# Editing a minibinder against a bacterial DUF3052 protein

Target, a bacterial DUF3052 domain-containing protein: MNPDLIFKKLRLFPHQQKLIVNAPAAFSALLANMPHDTQITPEIMGSYDFIAVFGSNKQELEQHLRFVAGAGTYDGLFWVCYPKGTGKIKSDLKREVIRTLVDQIALQCVTQIAIDETWSALRARPAAAVGK

Starting minibinder, 75 residues: QELSREERLAALQRLIRETDKKEKAALKEYKRVKKRHGKKGGPSPEEVWEALQNANRYTAIYLYYQMEYEAVAAQ

Backbone model:
């Protein structure tokens, strides 16, 4: 895994208030020297400017998204991370399924990137921010 | 000084009740704001979004405290 390329693609920087949920071990290892939460801290809800939520299937991703709804700043970085169709993890997650889940928390999927050979990420934004 | 298991459970129960009240109030405010959206002098789309996010925050915090309660209860 090339950490510099991955961080650039995700716009992940050391200074951000980060929430990284259910990350695979390989991704977590890249953040060993970066402060971040792995579950919400109630006292700072709404202040996370970088969020990444990983899920291997619909049920898992839906559950984790519920626990972080409303955690981010307005139009902050919010990534929904899921297995690539060409990867080794078999999943019921596809772009349309993820769109439905993200809509439930008042966000809209916009940009997709590849994290690595296993994981893709979709950027989610408030509808009011799209086209502004 | 560490709290006992019972003291931790009682503290979490209070936080759950307080968060439930805040969530209900936030949902009521969101419904009020949403109803006025699109009317003259009404809230912007950003204001409607923020009202909903405020309610969502309390829902997420409520779920967090419920999980903590269950974890402590299982000790």
């Amino acid at each position: 895994m090339n950490p510099d390329l991955i961080f650039k693609k995700l716009r992940l920087f050391p200074h951000q208030q980060k929430l990284i949920v259910n990350a695979p071990a390989a991704f977590s290892a890249l953040l060993a020297n970066m402060p971040h939460d792995t579950q919400i801290t109630p006292e700072i809800m709404g202040s996370y400017d970088f969020i990444a939520v990983f899920g291997s299937n619909k049920q898992e991703l839906e559950q984790h998204l519920r626990f972080v709804a409303g955690a981010g700043t307005y139009d902050g970085l919010f990534w929904v991370c899921y297995p690539k169709g060409t990867g080794k993890i078999k999943s019921d997650l596809k772009r349309e399924v993820i769109r439905t889940l993200v809509d439930q928390i008042a966000l809209q999927c916009v940009t997709q990137i590849a994290i690595d050979e296993t994981w893709s990420a979709l950027r989610a934004r408030p509808a009011a921010a799209v086209g502004k | 000084q560490e709290l006992s298991r019972e003291e931790r459970l009682a503290a979490l129960q209070r936080l759950i009740r307080e968060t439930d009240k805040k969530e209900k109030a936030a949902l009521k405010e969101y419904k009020r704001v949403k109803k006025r959206h699109g009317k003259k002098g009404g809230p912007s789309p950003e204001e409607v979004w923020e009202a909903l996010q405020n309610a969502n925050r309390y829902t997420a915090i409520y779920l967090y405290y419920q999980m903590e309660y269950e974890a402590v209860a299982a000790q």

The binder's second helix lay across a site built from target helices and loops. At one end, binder Glu46 and Trp49 met target Tyr74, with Trp49 also reaching target Ala106, Leu107 and Pro126. In the middle, binder Gln53 and Arg57 hydrogen-bonded to the backbone of target Gly70. At the other end, binder residues from Ala60 to Met67 covered a patch around target Pro42, Met45 and Phe67.

Nothing was measured in a lab: every structure and effect was a computed prediction. A script chose the edits and applied them to the running best, and they were carried forward only where stated.

## Design 1

The edits were Lys34→Glu + Gln53→His + Asn56→Leu + Ala60→Gly. Lys34, in the first helix, had no stable partner, while Gln53, Asn56 and Ala60 touched target Gly70, Ala69 and Phe67, respectively. Predicted binding was enhanced, and this became the running best.

His53 hydrogen-bonded to the backbones of target Ala69 and Ile105, and Leu56 rested against both residues. Gly60 only grazed the surface, and binder Trp49 lost its hydrogen bond. Bridging to nonpolar target Ile105 plausibly helped, though no edit was isolated.

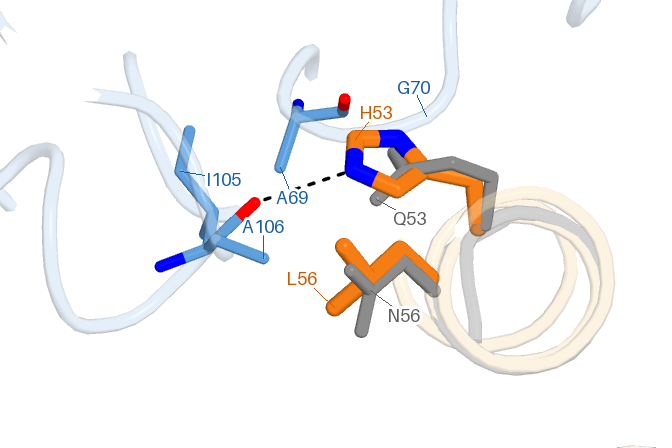
Gln53→His and Asn56→Leu near target Ala69, Gly70 and Ile105, with old side chains gray, new ones orange and target residues blue. Each close-up shows one of several predicted models, with close polar atoms joined by dashes; the text goes by what most predictions agree on, which may be fewer bonds.

## Design 2

Leu56→Asn + Gly60→Ala restored two starting residues. Leu56 had bridged target Ala69 and Ile105, and Gly60 had skimmed the patch around target Phe67. The variant seemed, by prediction, to bind far less strongly than the running best.

No reliable pose emerged. Binder His53 apparently needed the greasy leucine, the room left by glycine, or both.

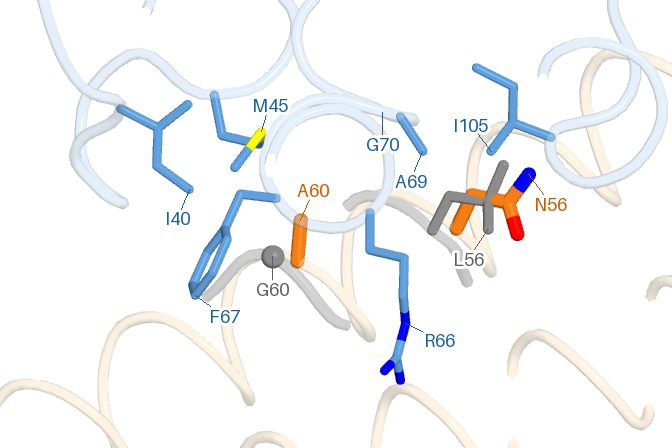
Leu56→Asn and Gly60→Ala with target Met45, Phe67, Ala69 and Ile105.

## Design 3

This design carried Glu50→Lys + Arg57→Ser + Gly60→Tyr + Leu63→Ser. Glu50 had no regular partner, Arg57 touched target Met45 and Gly70, and Gly60 and Leu63 faced target Arg66 and Phe67. Binding was expected to decrease sharply.

The binder could not be placed with confidence. Tyrosine may have crowded the interface while the serines removed packing surface.

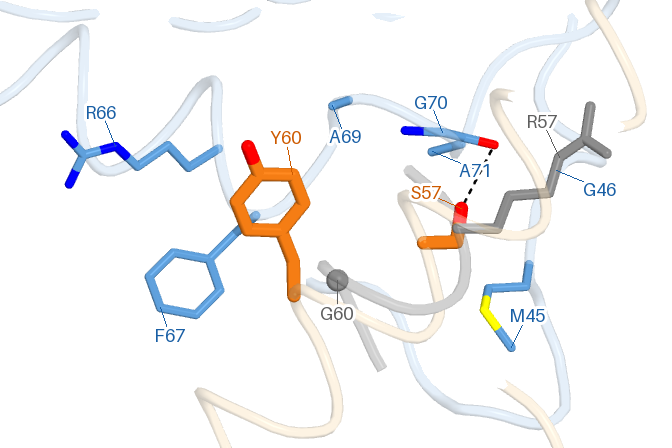
Arg57→Ser and Gly60→Tyr with target Met45, Phe67 and Gly70.

## Design 4

In Glu46→Lys + His53→Glu, the outgoing residues had touched target Tyr74 and the Ala69 and Ile105 backbones, respectively. Modelled binding was diminished.

Lys46 still met target Tyr74, but Glu53 made only glancing contact. A charged glutamate cannot donate hydrogen bonds to backbone carbonyls, which probably contributed.

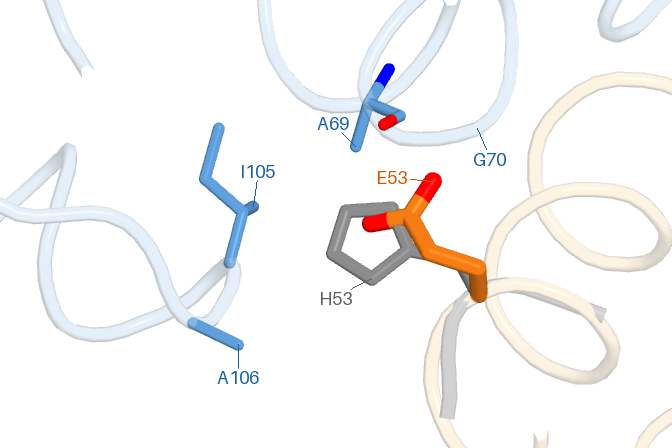
His53→Glu beside target Ala69, Gly70 and Ile105.

## Design 5

Leu56→Met + Met67→Trp replaced the residue between target Ala69 and Ile105 and one against target Phe67. The prediction suggested much weaker binding than for the running best.

Both new side chains kept the same partners, so the contacts did not explain the loss. Methionine's flexibility or tryptophan's bulk may have fitted poorly.

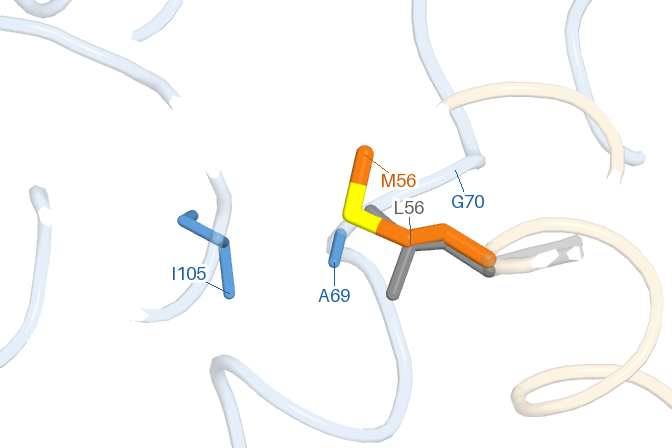
Leu56→Met beside target Ala69, Gly70 and Ile105.

## Design 6

The edits were Arg57→Val + Tyr64→Ile. Arg57 had lain against target Met45 and bonded to target Gly70, while Tyr64 covered target Ile40 and Pro42. With these changes, binding was expected to decrease.

Val57 kept the packing without the hydrogen bond, and Ile64 added target Thr41 and Phe67 to its neighbors. Those additions may not have offset the missing bond or aromatic ring.

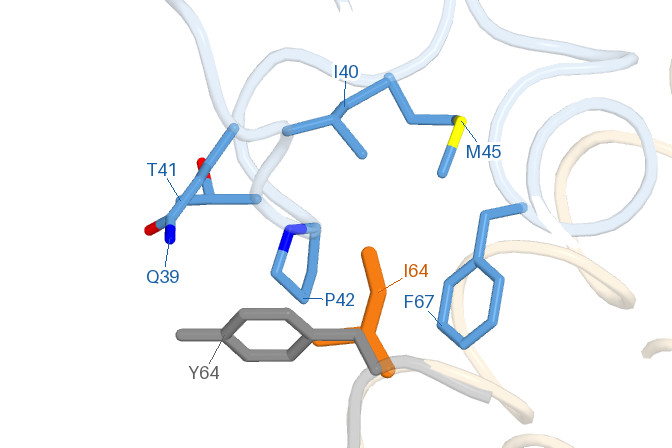
Tyr64→Ile among target Ile40, Thr41, Pro42 and Phe67.

## Design 7

Arg57→Met + Ile61→Trp changed the arginine bonded to target Gly70 and the isoleucine resting on target Pro42 and Met45. Predicted binding was preserved, and the running best stayed unchanged.

Met57 packed as before but lost the bond. Trp61 gained one to the target Pro42 backbone, while binder Tyr64 and Tyr65 lost packing. Gains and losses may have cancelled.

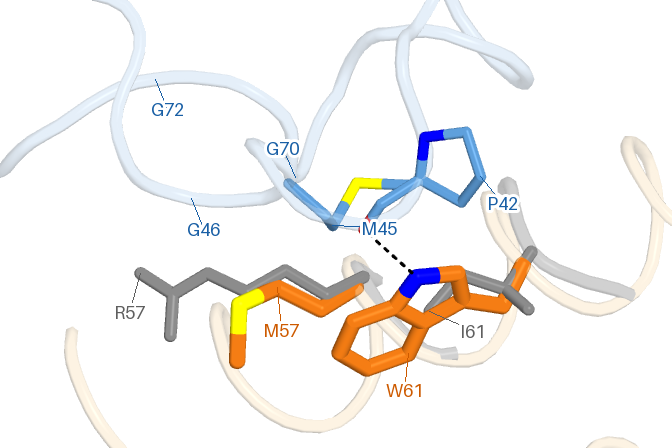
Arg57→Met and Ile61→Trp near target Pro42, Met45 and Gly70.

## Design 8

Lys39→Arg + Glu46→Lys altered a binder loop residue with no lasting contact and the glutamate against target Tyr74. The modelled variant appeared to bind more strongly and became the running best.

Arg39 found no steady partner and Lys46 stayed on target Tyr74, so contacts offered no clear reason. Because Lys46 had also appeared in design 4, His53→Glu looked the likelier cause of that earlier loss.

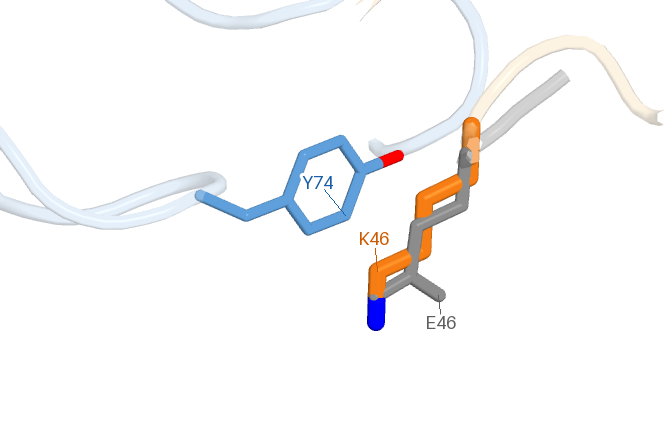
Glu46→Lys beside target Tyr74.

## Design 9

Next came Pro45→Ala + Leu52→Arg. Pro45 had touched target Ala128, and Leu52 had leaned on target Ile105 and Ala106. Binding was expected to fall relative to the running best.

Ala45 scarcely reached its partner. Arg52 left target Ile105 and bonded to the backbones of target Asp103 and Gln104, while binder His53 traded its bonds for one to target Gly72. The new polar contacts apparently did not compensate for the lost packing.

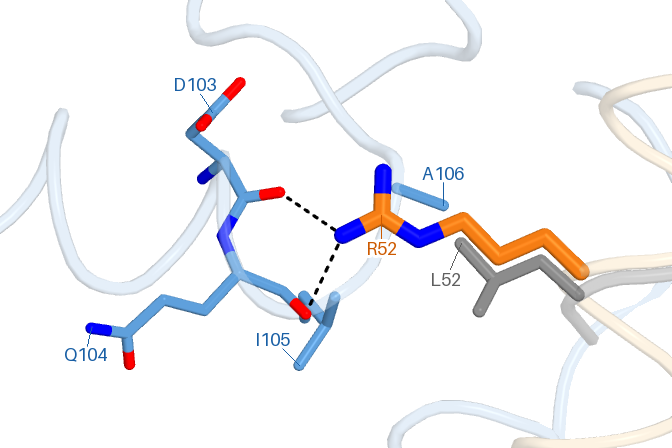
Leu52→Arg near target Asp103, Gln104, Ile105 and Ala106.

## Design 10

Leu56→Asp + Tyr64→Ile replaced the leucine on target Ala69 and Ile105 and the tyrosine on target Gln39, Ile40 and Pro42. Computed binding was greatly diminished.

Ile64 sat as in design 6. Asp56 kept only target Ala69, and binder Leu52 also let go of target Ile105. A carboxylate probably suited this nonpolar spot badly, since burying a charge means stripping away its water.

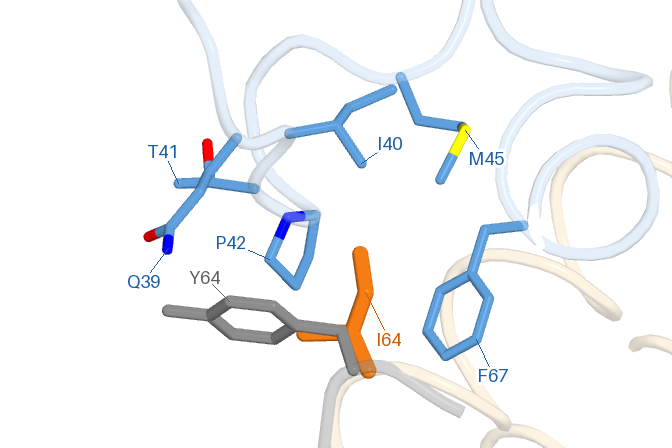
Tyr64→Ile near target Gln39, Ile40, Pro42 and Phe67.

## Design 11

The edits were Lys46→Arg + Gly60→Asp. Lys46 had rested on target Tyr74, and Gly60 had hovered near target Met45 and Phe67. The prediction indicated far weaker binding.

Arg46 kept its partner. Asp60 pressed against target Phe67, Val68 and Ala69 and bonded to the target backbone, but binder Trp49, Leu52 and His53 each lost contact elsewhere. Aspartate may have wedged the helix out of position.

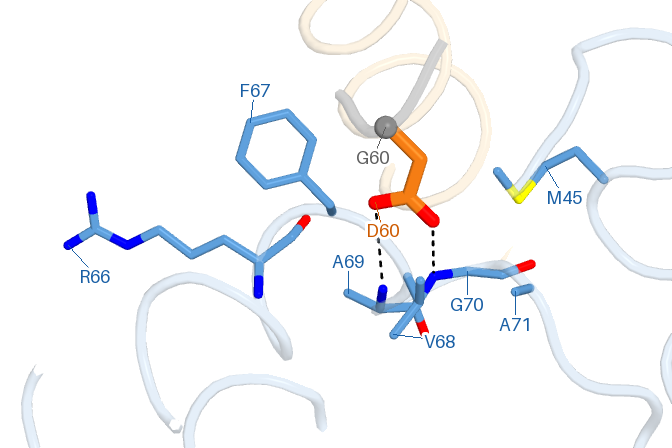
Gly60→Asp beside target Phe67, Val68, Ala69 and Gly70.

## Design 12

Trp49→Asp + Tyr64→Ala exchanged two aromatics, the first on target Tyr74, Ala106 and Pro126, the second on target Gln39, Ile40 and Pro42. Binding was expected to drop steeply.

Asp49 bonded to the target Ala128 backbone but lost target Ala106, and Ala64 lost target Gln39. Binder Leu52 and His53 also parted from target Ile105. The broad rings had likely helped seat the helix, though their roles could not be separated.

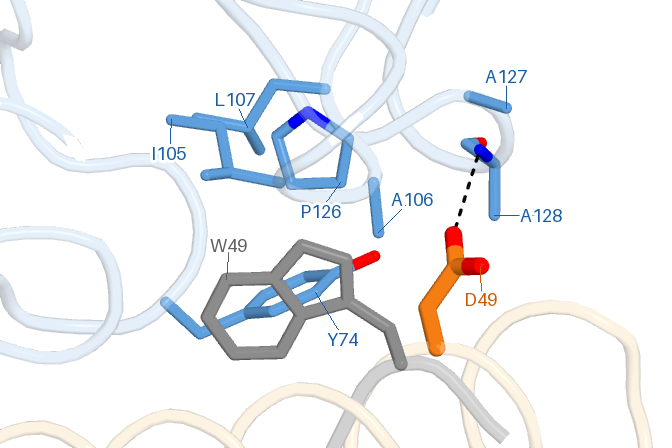
Trp49→Asp among target Tyr74, Ala106, Pro126 and Ala128.

## Design 13

This design carried Leu52→Gly + Met67→Arg. Leu52 had covered target Ile105 and Ala106, and Met67 by now lay against target Gln39. Predicted binding was strongly diminished.

Gly52 held no stable contact, Arg67 moved to target Phe67, and binder His53 shifted to target Gly70 and Gly72. As in design 9, losing the leucine may have unseated His53, and glycine also tends to loosen a helix.

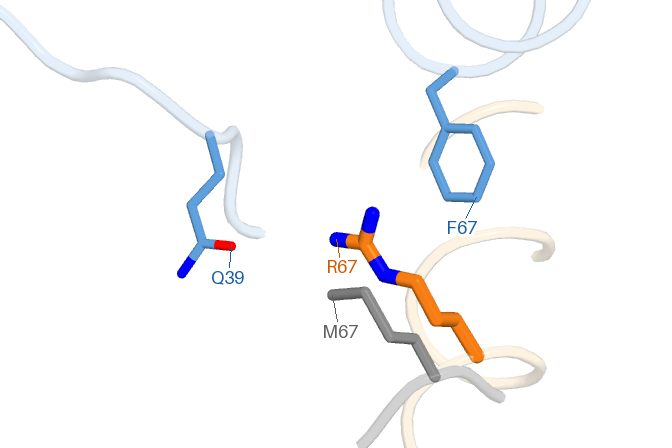
Binder Met67→Arg near target Gln39 and Phe67.

## Design 14

Lys46→Ala + Leu63→Lys changed the residue on target Tyr74 and the one against target Arg66 and Phe67. As modelled, the variant seemed to bind far less strongly.

Its placement was uncertain. Lys63 may have been repelled by target Arg66, and alanine was perhaps too short to cover target Tyr74.

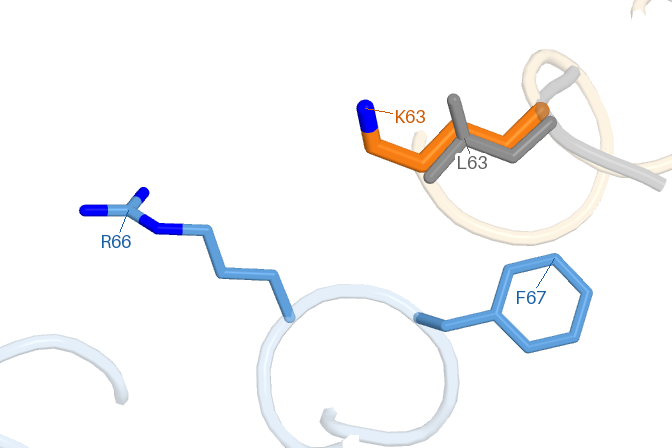
Leu63→Lys with target Arg66 and Phe67.

## Design 15

In Lys46→Arg + Met67→Glu, the old residues had touched target Tyr74 and Gln39, respectively. Binding was expected to increase, and this became the running best.

Arg46 stayed on target Tyr74, and Glu67 lay against target Phe67. Arginine's flat, charged tip may suit the tyrosine ring, and glutamate may complement nearby target Arg66, although no salt bridge appeared. The result also pointed to Asp60 as the problem in design 11.

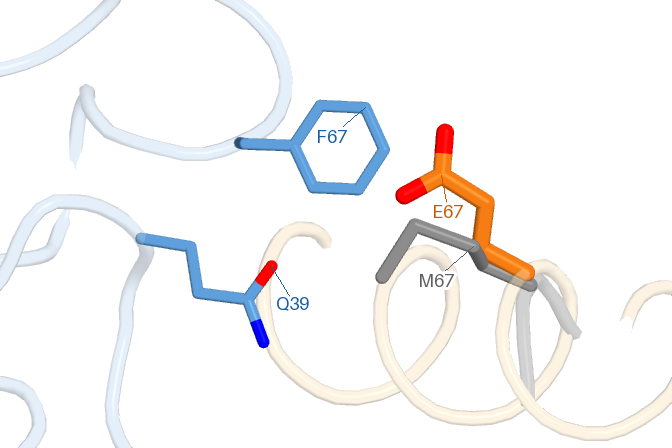
Binder Met67→Glu near target Gln39 and Phe67.

## Design 16

The edits were Arg46→Leu + Glu50→Tyr + Ile61→Thr + Leu63→Phe. Arg46 had touched target Tyr74, Ile61 target Pro42 and Met45, and Leu63 target Arg66 and Phe67; Glu50 had no steady partner. Computed binding was much diminished.

Leu46 kept target Tyr74, which Tyr50 only brushed. Thr61 lost target Met45, Phe63 lost target Arg66, and binder Trp49 came away from target Ala106. Thinner packing in several places probably added up.

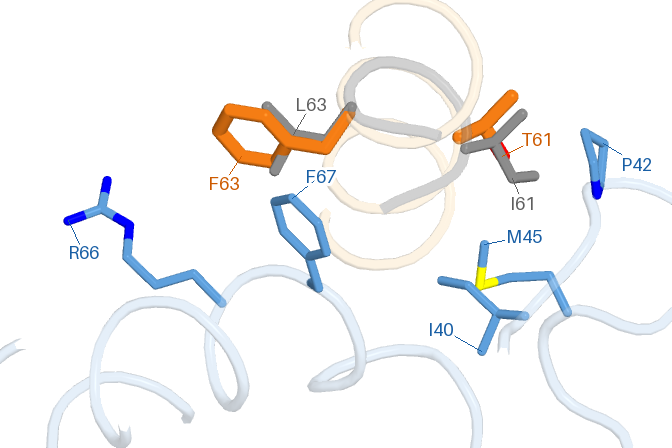
Ile61→Thr and Leu63→Phe near target Pro42, Met45, Arg66 and Phe67.

## Design 17

Glu50→Leu + Glu67→Gln replaced an unpartnered glutamate and the one against target Phe67. The variant was predicted to bind about as strongly as the running best and was not carried forward.

Leu50 grazed target Tyr74, while Gln67 kept its packing and hydrogen-bonded to target Gln39. A negative charge therefore seemed dispensable at both positions.

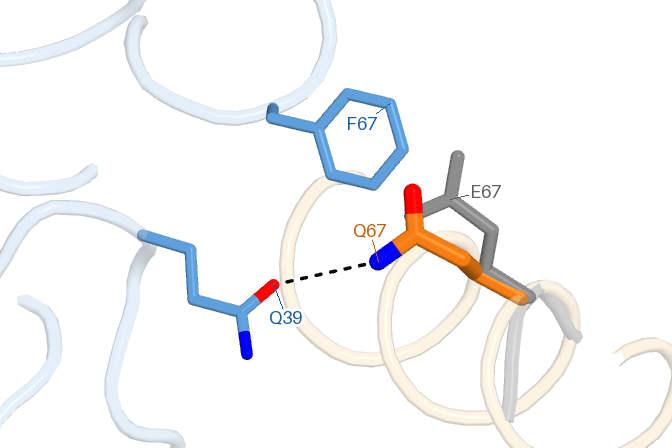
Binder Glu67→Gln near target Gln39 and Phe67.

## Design 18

This design combined Glu50→Arg + Ile61→His + Glu67→His + Glu68→Pro. Glu50 had no regular contact, Ile61 sat on target Pro42 and Met45, Glu67 met target Phe67, and Glu68 skimmed target Gln39. Binding was expected to decrease greatly.

No dependable pose was found. Proline, lacking a backbone amide hydrogen, may have disrupted the helix, and His61 may have been too polar for its patch.

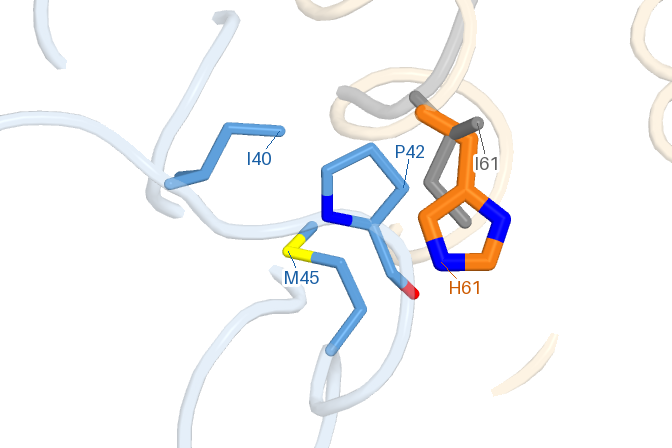
Ile61→His near target Ile40, Pro42 and Met45, with the variant laid onto the earlier design's pose.

## Design 19

The edits were Leu56→Tyr + Ile61→Trp + Leu63→Lys + Glu67→Met. Leu56 had touched target Ala69 and Ile105, Ile61 target Pro42 and Met45, and the other two shared target Phe67. Predicted binding was heavily diminished.

Tyr56 and Met67 kept those partners, and Trp61 again bonded to target Pro42. Lys63 lacked leucine's contact with target Arg66, and binder Trp49 and Leu52 lost target Ala106 and Ile105, respectively. Since Trp61 and Met67 had been tolerated before, bulky Tyr56 and charged Lys63 were the likelier causes.

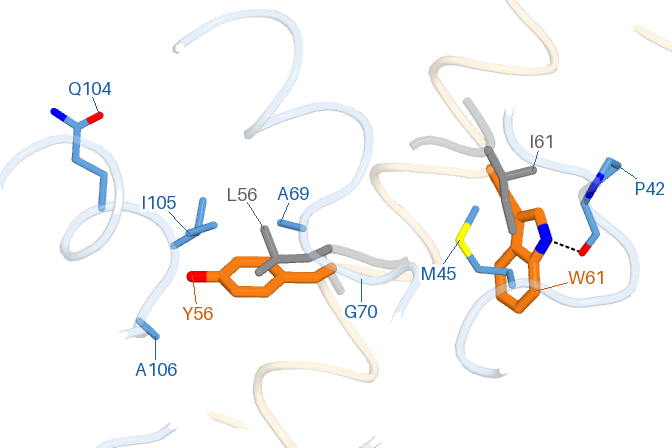
Leu56→Tyr and Ile61→Trp near target Pro42, Met45, Ala69 and Ile105.

## The overall best and what the predictions favored

Design 15 was the overall best: QELSREERLAALQRLIRETDKKEKAALKEYKRVEKRHGRKGGPSPREVWEALHNALRYTGIYLYYQEEYEAVAAQ

It differed from the start by Lys34→Glu + Lys39→Arg + Glu46→Arg + Gln53→His + Asn56→Leu + Ala60→Gly + Met67→Glu. Its predicted binding was far better than the starting design's, and its interface was modelled with confidence.

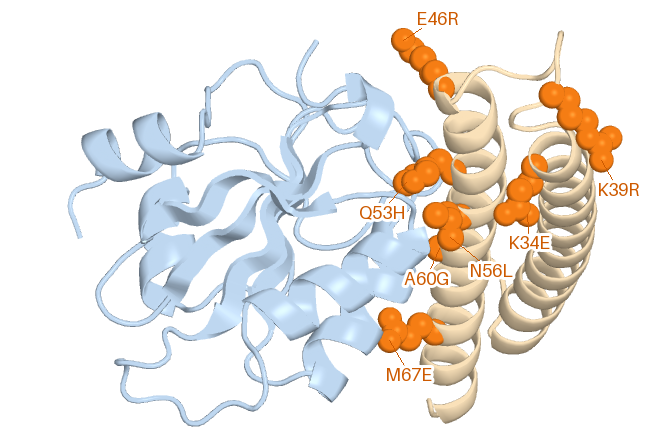
The final complex, with the target pale blue, the binder pale orange and side chains that differ from the start as orange spheres.

Because edits came in groups, each preference remained an inference. The predictions favored a helix centered on binder Leu52, His53 and Leu56: medium-sized nonpolar side chains on target Ile105, around a histidine bonded to the target backbone. Glycine at binder position 60 seemed to allow a close approach.

At one end, they favored aromatic Trp49 and a long, positive residue at binder position 46, both against target Tyr74. At the other, they favored hydrophobic Ile61 and aromatic Tyr64 around target Pro42, with Leu63 on target Arg66 and Phe67. Binder Arg57 bonded to target Gly70, though methionine served alongside Trp61, and binder position 67 accepted glutamate or glutamine.

The predictions argued against acidic residues at binder positions 49, 53, 56 and 60, bulk at 60, proline at 68, and replacing the leucines at 52, 56 or 63. Extra hydrogen bonds did not rescue designs that lost their nonpolar packing around target Ile105.